# A nanobody against cytochrome c oxidase assembly factor 6

The starting design is a 118-residue nanobody, modelled against a loop and its flanking helices on cytochrome c oxidase assembly factor 6 from Decapoda. Every structure and binding effect here is a computed prediction, presumably a reasonable guess, but not a measurement.

Target sequence: MSFRDKGVRKACWESRDRYWACLDLPDIQRDHCLELRRLYEMACPVHWVKHFDRKRQYMEFKERIHSTPGGVPTGVALSRP

Starting design: EVQLVESGGGLVQPGGSLTLSCAASGSTSGSPVLAWYRQAPGKKRELVAGILGKDFLLYADSVKGRFTISRDNAKNSVYLQMNSLRAEDTAVYYCAVPPRPGGPTFHWGQGTLVTVSS

Predicted complex (target, then binder):
């Protein structure tokens, strides 16, 4: 299965987007998104899953820093290479 | 930037049906998530149904087979068709749309009350 195939890339990106949309739901429990996680891992090559997971973590850190009330704006920047 | 107005709630008998609507004042056509939540008296807010990404439909187990979520992009509207209503479906129903794709916060409507009672 080749990721250069347009249909395979589309399936991977759509499954990623569904999983990310589930994670974005307010008050969501992690186990509510587990099936979407499995589908995402099945549809995408492993190295793309790792890439997208890292990208998502950075997006979440950025949002948490901007949301931190009056506190120290640290922790996220120290994890950058 | 987006304002949401829910409507369609009311008093209904068990086994009855209602259609809830959520009208948006801004564009929701690019949103990765559109969702209905509900909060029963004394309970925490819970997910009822969602449209994830382009067309993936998600339902809470308690409503699967009875409720249907849909959207009409031309009308900037999201709907929740509720059939076979039960007393435990009594709650304030909210629609939720994130302000932008990938954002951490959702815009919430004011809610519409659904009461299922004999």
């Amino acid at each position: 299965m080749s990721f250069r195939d347009k249909g395979v890339r589309k399936a991977c990106w759509e499954s990623r987007d569904r999983y990310w949309a589930c994670l974005d739901l307010p008050d969501i429990q992690r186990d509510h998104c587990l099936e979407l996680r499995r589908l995402y891992e099945m549809a995408c090559p492993v190295h793309w899953v790792k890439h997208f997971d890292r990208k998502r973590q950075y997006m979440e850190f950025k949002e948490r820093i901007h949301s931190t009330p009056g506190g120290v704006p640290t922790g996220v920047a120290l994890s950058r290479p | 930037e987006v304002q949401l107005v829910e409507s369609g709630g009311g008093l209904v008998q068990p086994g009855g049906s209602l259609t809830l609507s959520c009208a948006a004042s801004g564009s929701t056509s690019g949103s990765p998530v559109l969702a209905w939540y509900r909060q029963a008296p004394g309970k925490k807010r819970e997910l009822v149904a969602g449209i994830l990404g382009k067309d993936f439909l998600l339902y809470a187990d308690s409503v699967k087979g009875r409720f249907t979520i849909s959207r009409d992009n031309a009308k900037n509207s999201v709907y929740l068709q509720m059939n076979s209503l039960r007393a435990e479906d009594t709650a304030v129903y909210y629609c939720a749309v994130p302000p932008r794709p990938g954002g951490p916060t959702f815009h919430w409507g004011q809610g519409t009350l659904v009461t299922v009672s004999s």

Numbering runs sequentially along each chain, with no antibody scheme. The binder's framework holds the target loop: Tyr37 and Trp108 press against target Pro26, Tyr37 also hydrogen-bonds to that proline's backbone, Leu47 meets target Leu25, and Arg45 forms a salt bridge with target Asp27.

The binder's three variable loops, or CDRs, supply the rest. Val33 in CDR1 lies against target Ala21 and Leu25. In CDR2, Leu52 covers target Ala21 and Cys22, and Phe56 rests on target Arg18 and Leu36. Phe106 in CDR3 sits on target Pro26. All edits below are to the binder, each made on the current lead, which is initially this design.

Variant 1. The binder bearing Asp55 to Glu and Gly102 to Trp is predicted to engage the target less tightly than the start does. Asp55 in CDR2 only grazes target Arg18, and Gly102 in CDR3 has no stable partner. The variant cannot be placed reliably on the target, and neither edit can be singled out.

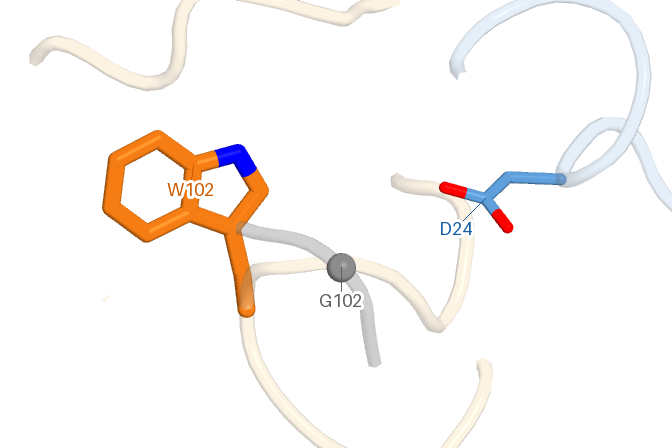
Gly102 to Trp is overlaid on the earlier pose near target Asp24, with the old residue gray, the new one orange and the target blue. Only one of the repeated predictions is pictured each time, with dashes for its possible hydrogen bonds; the text follows the consensus of the predictions, so the two can differ.

Variant 2. Ala35 to Trp likely makes a poorer binder than the current lead. Ala35 in CDR1 brushes target Leu25, and with Trp no convincing pose emerges. The large ring may crowd the space that the target loop needs.

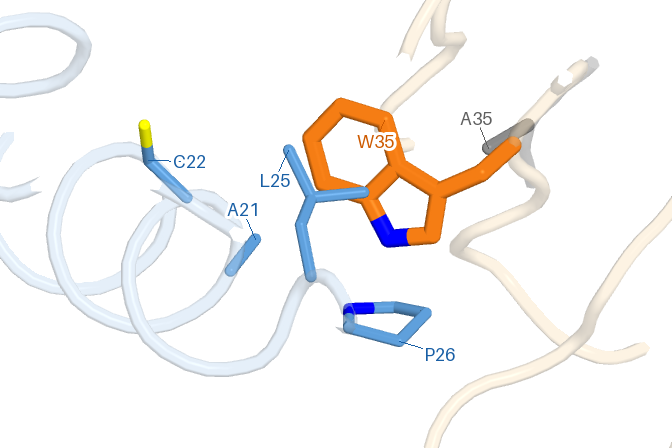
Ala35 to Trp is overlaid on the earlier pose beside target Ala21, Cys22, Leu25 and Pro26.

Variant 3. With Gly53 to Met and Phe56 to Glu, the design is expected to perform worse than the current lead. Gly53 skims target Ala21 and Phe56 lies on target Arg18 and Leu36, but the variant's placement is uncertain. Added bulk at 53 or a charge beside the target's leucine could be responsible.

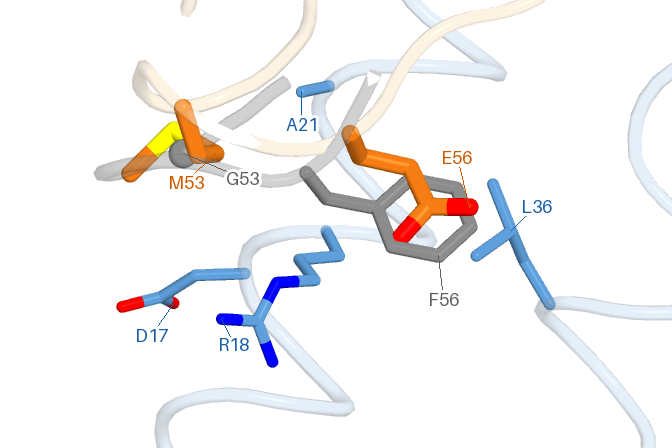
Gly53 to Met and Phe56 to Glu appear with target Asp17, Arg18, Ala21 and Leu36.

Variant 4. Introduced together, Ala35 to Leu and Phe56 to Tyr are a predicted setback for binding. No dependable pose shows what becomes of their contacts. Crowding near target Leu25 would fit both larger residues tried at 35, though this pair does not isolate that edit.

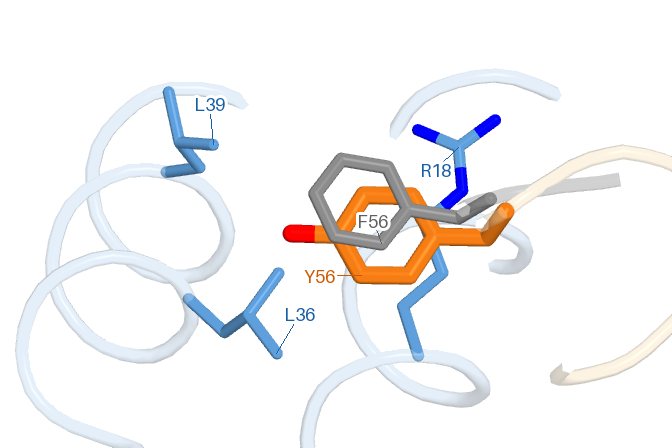
Phe56 to Tyr is overlaid on the earlier pose beside target Arg18, Leu36 and Leu39.

Variant 5. The binder bearing Gly103 to Lys is computed to hold the target less tightly than the current lead does. Gly103 makes no lasting contact, and the variant has no clear pose, so contacts offer no explanation. Glycine may permit a CDR3 backbone shape that other residues resist.

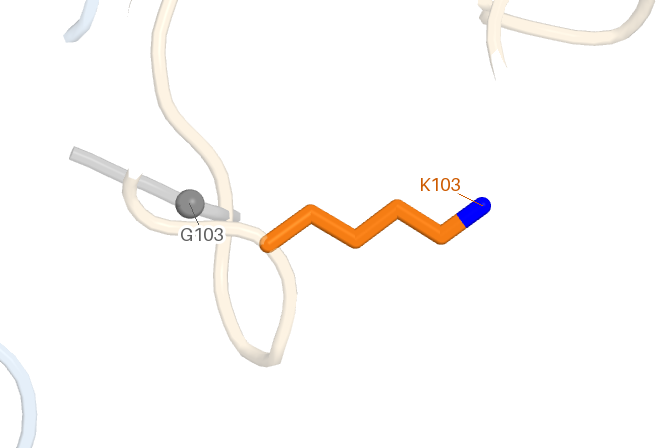
Gly103 to Lys is overlaid on the earlier pose, with no target residue close enough to draw.

Variant 6. Phe56 to Ala with Gly102 to Ile is likely on par with the current lead, which stays. Ala56 keeps target Arg18 but loses target Leu36, and Ile102 finds no steady partner. Binder Leu47 gains target His32, while binder Leu52 takes over target Leu25 from Val33. These adjustments may offset the missing ring.

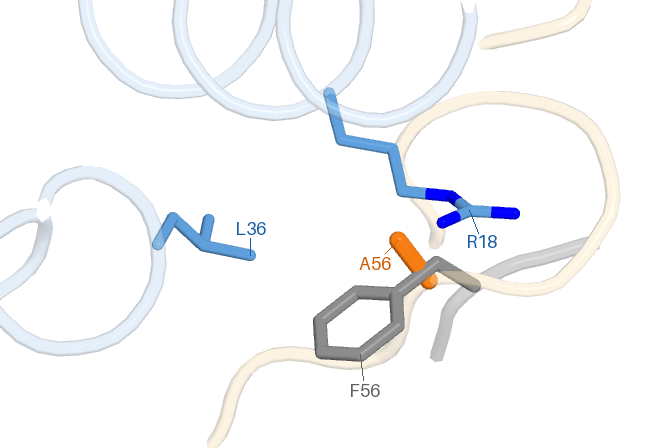
Phe56 to Ala appears with target Arg18 and Leu36.

Variant 7. With Leu52 to Phe and Phe56 to Trp, the design is predicted to perform worse than the current lead. The original pair rests against the target's helices, whereas the enlarged pair yields no trustworthy pose. There may be too little room for one or both rings.

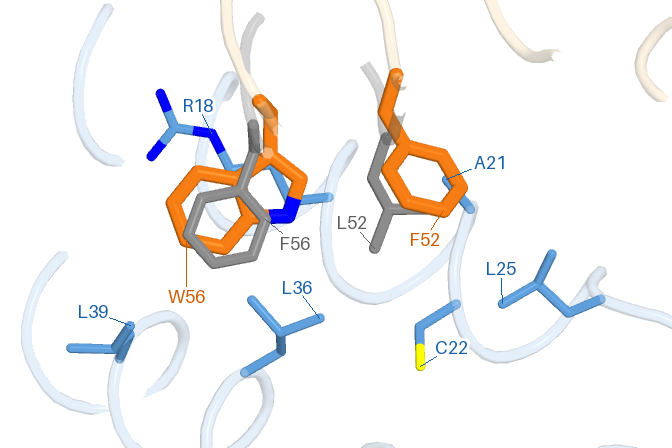
Leu52 to Phe and Phe56 to Trp are overlaid on the earlier pose near target Arg18, Ala21, Cys22 and Leu36.

Variant 8. Leu52 to Pro and Gly53 to Asp together are an expected setback for binding. Both original residues touch target Ala21, the glycine only lightly, and the variant has no settled placement. Proline restricts the backbone and replacing glycine removes flexibility, so either could distort CDR2.

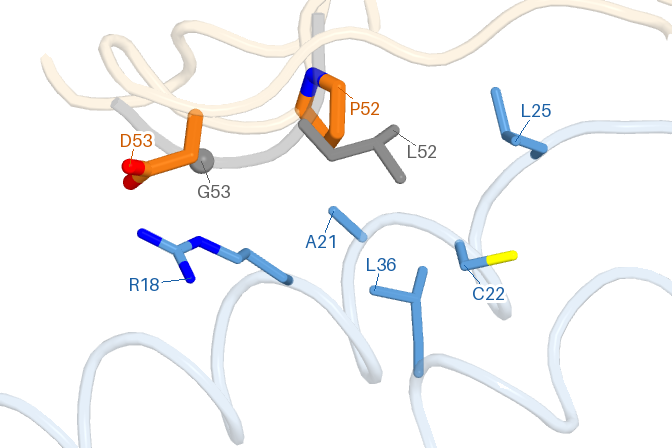
Leu52 to Pro and Gly53 to Asp are overlaid on the earlier pose near target Arg18, Ala21 and Cys22.

Variant 9. The binder bearing Val33 to Phe and Leu52 to Tyr is modelled as engaging less tightly than the current lead. Val33 and Leu52 both lie against target Ala21, where two aromatic rings may be hard to accommodate. No reliable pose is available to check that idea.

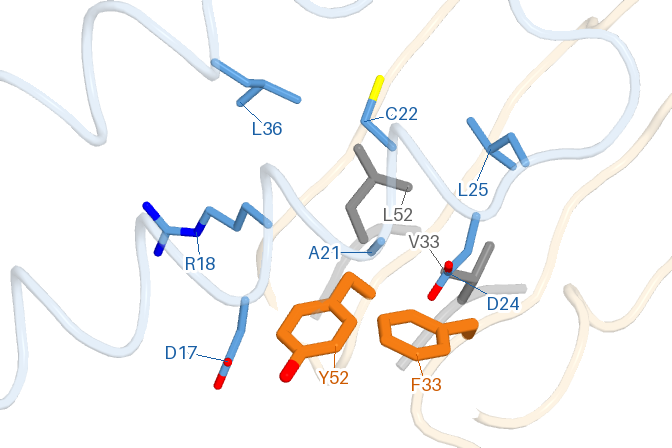
Val33 to Phe and Leu52 to Tyr are overlaid on the earlier pose near target Ala21, Cys22 and Leu25.

Variant 10. Leu52 to Ile with Phe56 to Tyr likely makes a better binder, and it becomes the current lead. Ile52 keeps target Cys22 and trades target Ala21 for Arg18 and Leu36. Tyr56 stays on target Leu36 but leaves Arg18. Isoleucine branches closer to the backbone than leucine and may fit these helices better, though the credit belongs to the pair.

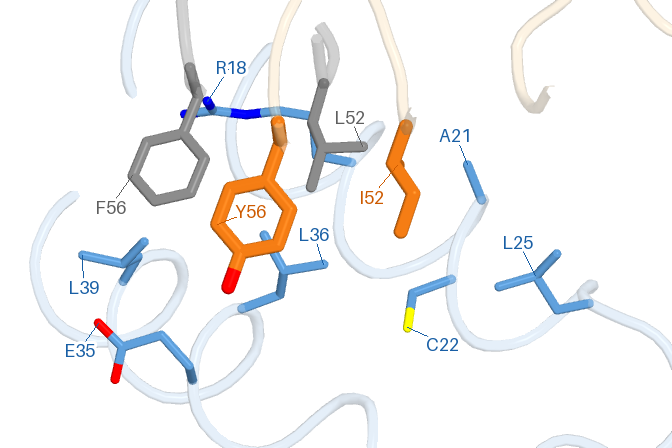
Leu52 to Ile and Phe56 to Tyr appear with target Arg18, Ala21, Cys22, Glu35 and Leu36.

Variant 11. With Ile52 to Tyr and Leu58 to Trp, the design is expected to perform worse than the current lead. Leu58 in CDR2 lightly touches target Cys22, Leu25, Ile28 and His32. The variant sits elsewhere, with Tyr52 on target Gln57 and Phe61, and Trp58 on target Phe61, Lys62, Ile65 and His66. The move suggests that the rings fit the original site poorly.

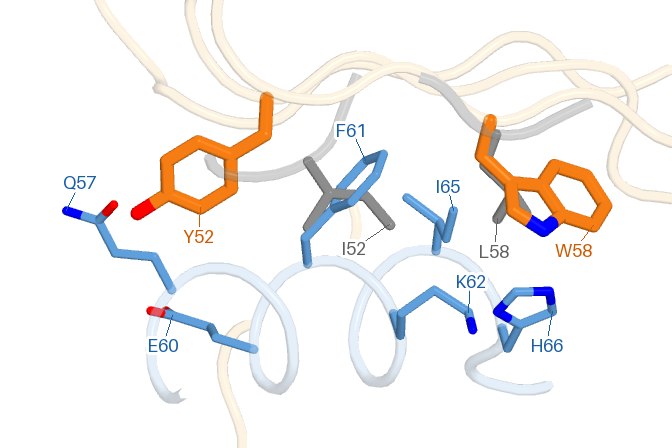
Ile52 to Tyr and Leu58 to Trp appear near target Gln57, Phe61, Lys62, Ile65 and His66, with the old binder overlaid on the new pose.

Variant 12. Introduced alone, Asp55 to Glu is a predicted setback for binding. A faint contact with target Arg18 gives way to an uncertain pose. The charge is unchanged, so side-chain length or loop shape may matter. This edit could also account for variant 1.

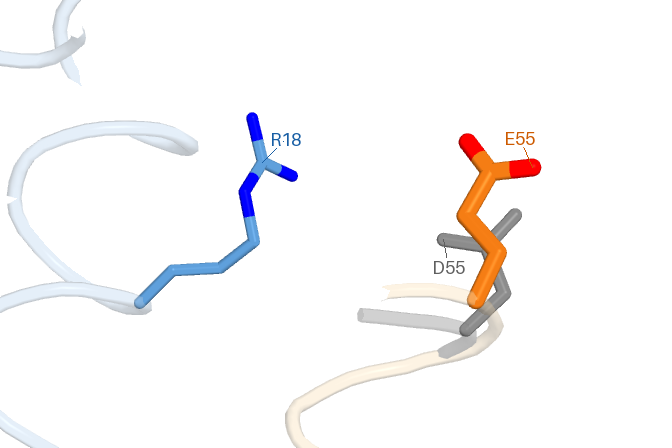
Asp55 to Glu appears with target Arg18.

Variant 13. The binder bearing Pro99 to Val is predicted to engage the target more tightly, and it becomes the current lead. Neither residue at this CDR3 position touches the target consistently, so direct contacts do not explain the gain. Releasing proline's constraint may help the loop settle.

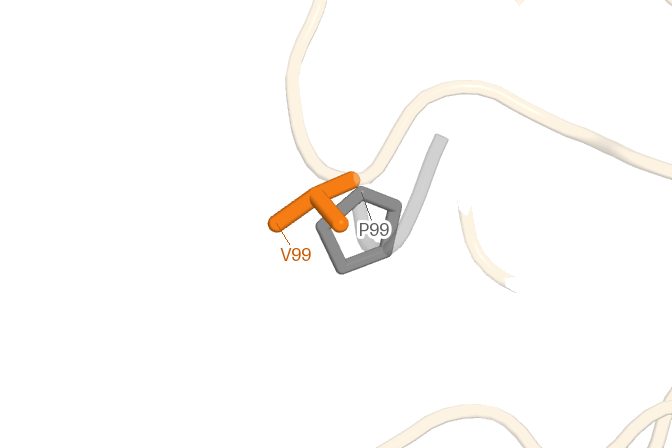
Pro99 to Val appears with no target residue close enough to draw.

Variant 14. Tyr56 to Lys with Phe106 to Val likely makes a poorer binder than the current lead. In the lead, Tyr56 lies on target Glu35 and Leu36, and Phe106 spans target Asp24, Leu25 and Pro26. Lys56 has no steady partner, Val106 keeps only target Pro26, and the pose shifts. Binder Pro98 gains target Leu25, while binder Arg100 forms a salt bridge with target Asp24 but nears the similarly charged target Arg56. Lost aromatic packing may outweigh the gains.

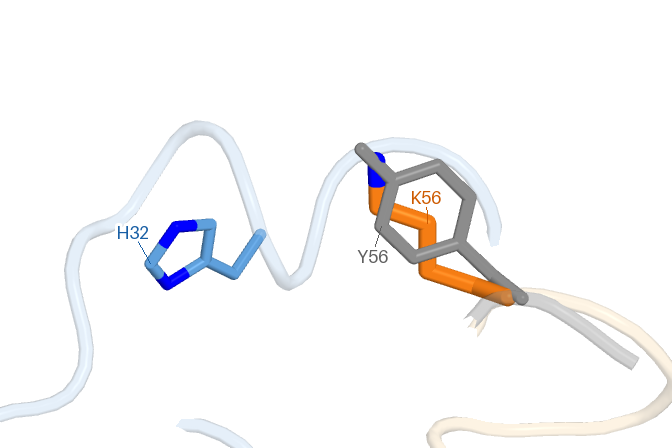
Tyr56 to Lys appears near target His32, with the old binder overlaid on the new pose.

Variant 15. The Ile52 to Trp variant is computed to perform far worse than the current lead. Ile52 nestles among target Arg18, Cys22 and Leu36, while Trp leaves no credible pose. This single edit points to a size limit, consistent with every other aromatic tried at 52.

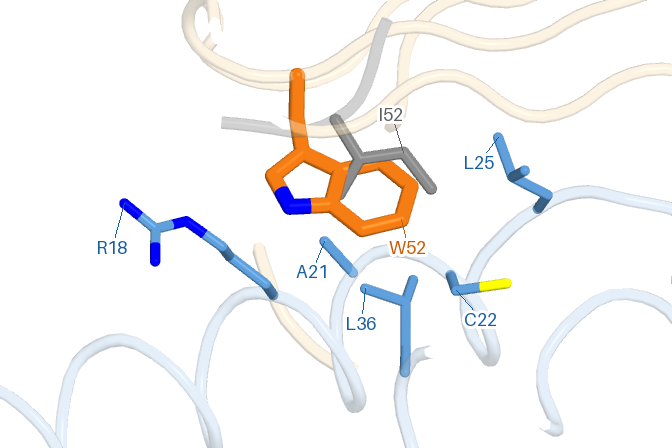
Ile52 to Trp appears with target Arg18, Ala21, Cys22, Leu25 and Leu36.

Variant 16. Introduced together, Thr28 to Ile and Phe106 to Tyr are a predicted improvement, and both carry forward. Binder position 28, in CDR1, has no stable contact either way. Tyr106 keeps target Leu25 and Pro26 but releases Asp24, which now hydrogen-bonds to the backbone of binder Gly103. Binder Leu47 gains target Leu25 as Val33 loses it, and binder Ile52 loses target Leu36. The new hydrogen bond may help, but neither edit is tested alone.

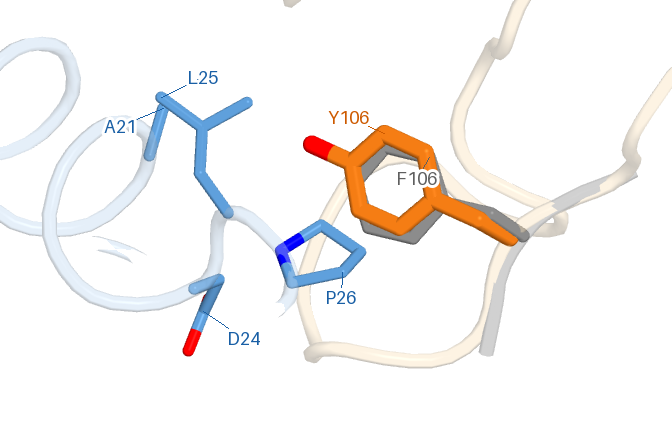
Phe106 to Tyr appears with target Ala21, Asp24, Leu25 and Pro26.

Variant 17. The binder bearing Gly102 to Asn is expected to engage about as tightly as the current lead, and the edit is not kept. Both residues merely brush target Asp24, suggesting that this side chain contributes little.

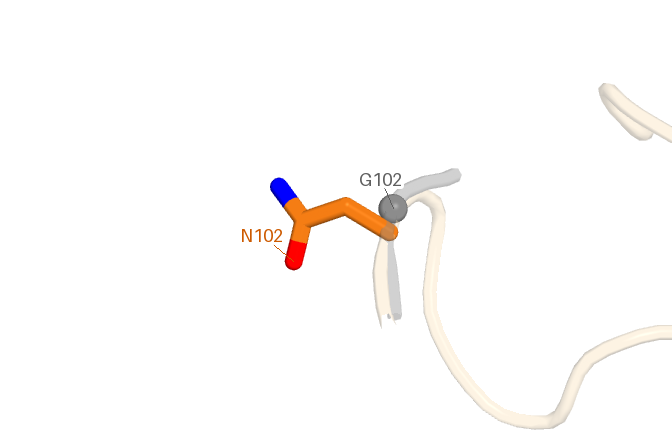
Gly102 to Asn appears with no target residue close enough to draw.

Variant 18. With Tyr56 to Trp and Gly103 to Tyr, the design is predicted to perform worse than the current lead. Trp56 keeps target Glu35 and Leu36 and adds Leu39, and binder Val33 regains target Leu25. However, Tyr103 loses the backbone hydrogen bond to target Asp24. A need for glycine's flexibility would also fit variant 5, though Trp56 may share the blame.

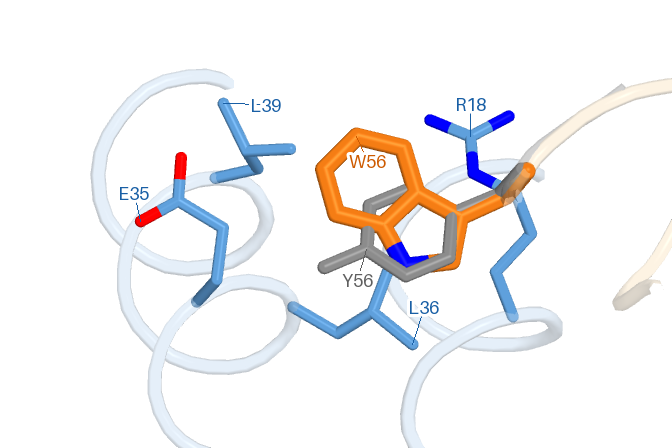
Tyr56 to Trp appears with target Arg18, Glu35, Leu36 and Leu39.

The best design overall is variant 16, carrying Thr28 to Ile, Leu52 to Ile, Phe56 to Tyr, Pro99 to Val and Phe106 to Tyr. It is predicted to bind far better than the start, with a confidently modelled interface.

Final design: EVQLVESGGGLVQPGGSLTLSCAASGSISGSPVLAWYRQAPGKKRELVAGIIGKDYLLYADSVKGRFTISRDNAKNSVYLQMNSLRAEDTAVYYCAVPVRPGGPTYHWGQGTLVTVSS

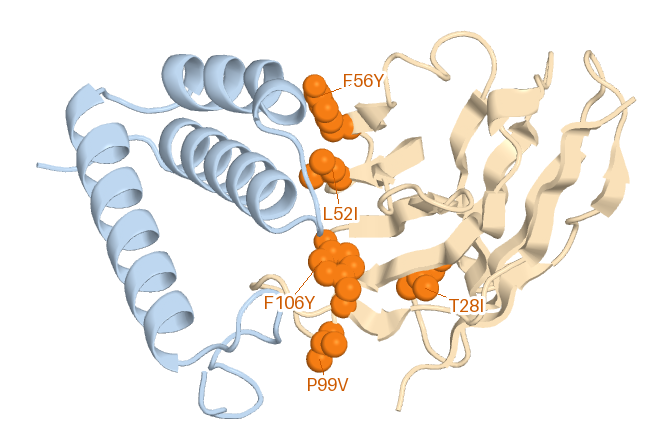
The whole final complex shows the target in pale blue and the binder in pale orange, with side chains that differ from the start as orange spheres.

The predictions favor a binder that surrounds target Pro26 with aromatic rings, here Tyr37, Tyr106 and Trp108. Beside them, binder Leu47 covers target Leu25 and binder Arg45 pairs with target Asp27. The framework positions are never edited, so their importance is inferred from contacts alone.

Against the helices, the predictions favor compact hydrophobic side chains: Val33 on target Ala21, Ile52 on target Arg18 and Cys22, and Leu58 on target His32. Binder Tyr56 suits target Glu35 and Leu36, although Ala is tolerated there in one pairing. In CDR3, they favor Val over Pro at 99 and Gly at 103, whose backbone reaches target Asp24.

The clearest things to avoid in the binder are Trp at 35 or 52, Glu at 55 and Lys at 103, each predicted to weaken binding on its own. Paired edits also argue, less firmly, against large rings at 33 and 58, Pro or other aromatics at 52, replacing Gly53, a charge or Trp at 56, and removing the ring at 106.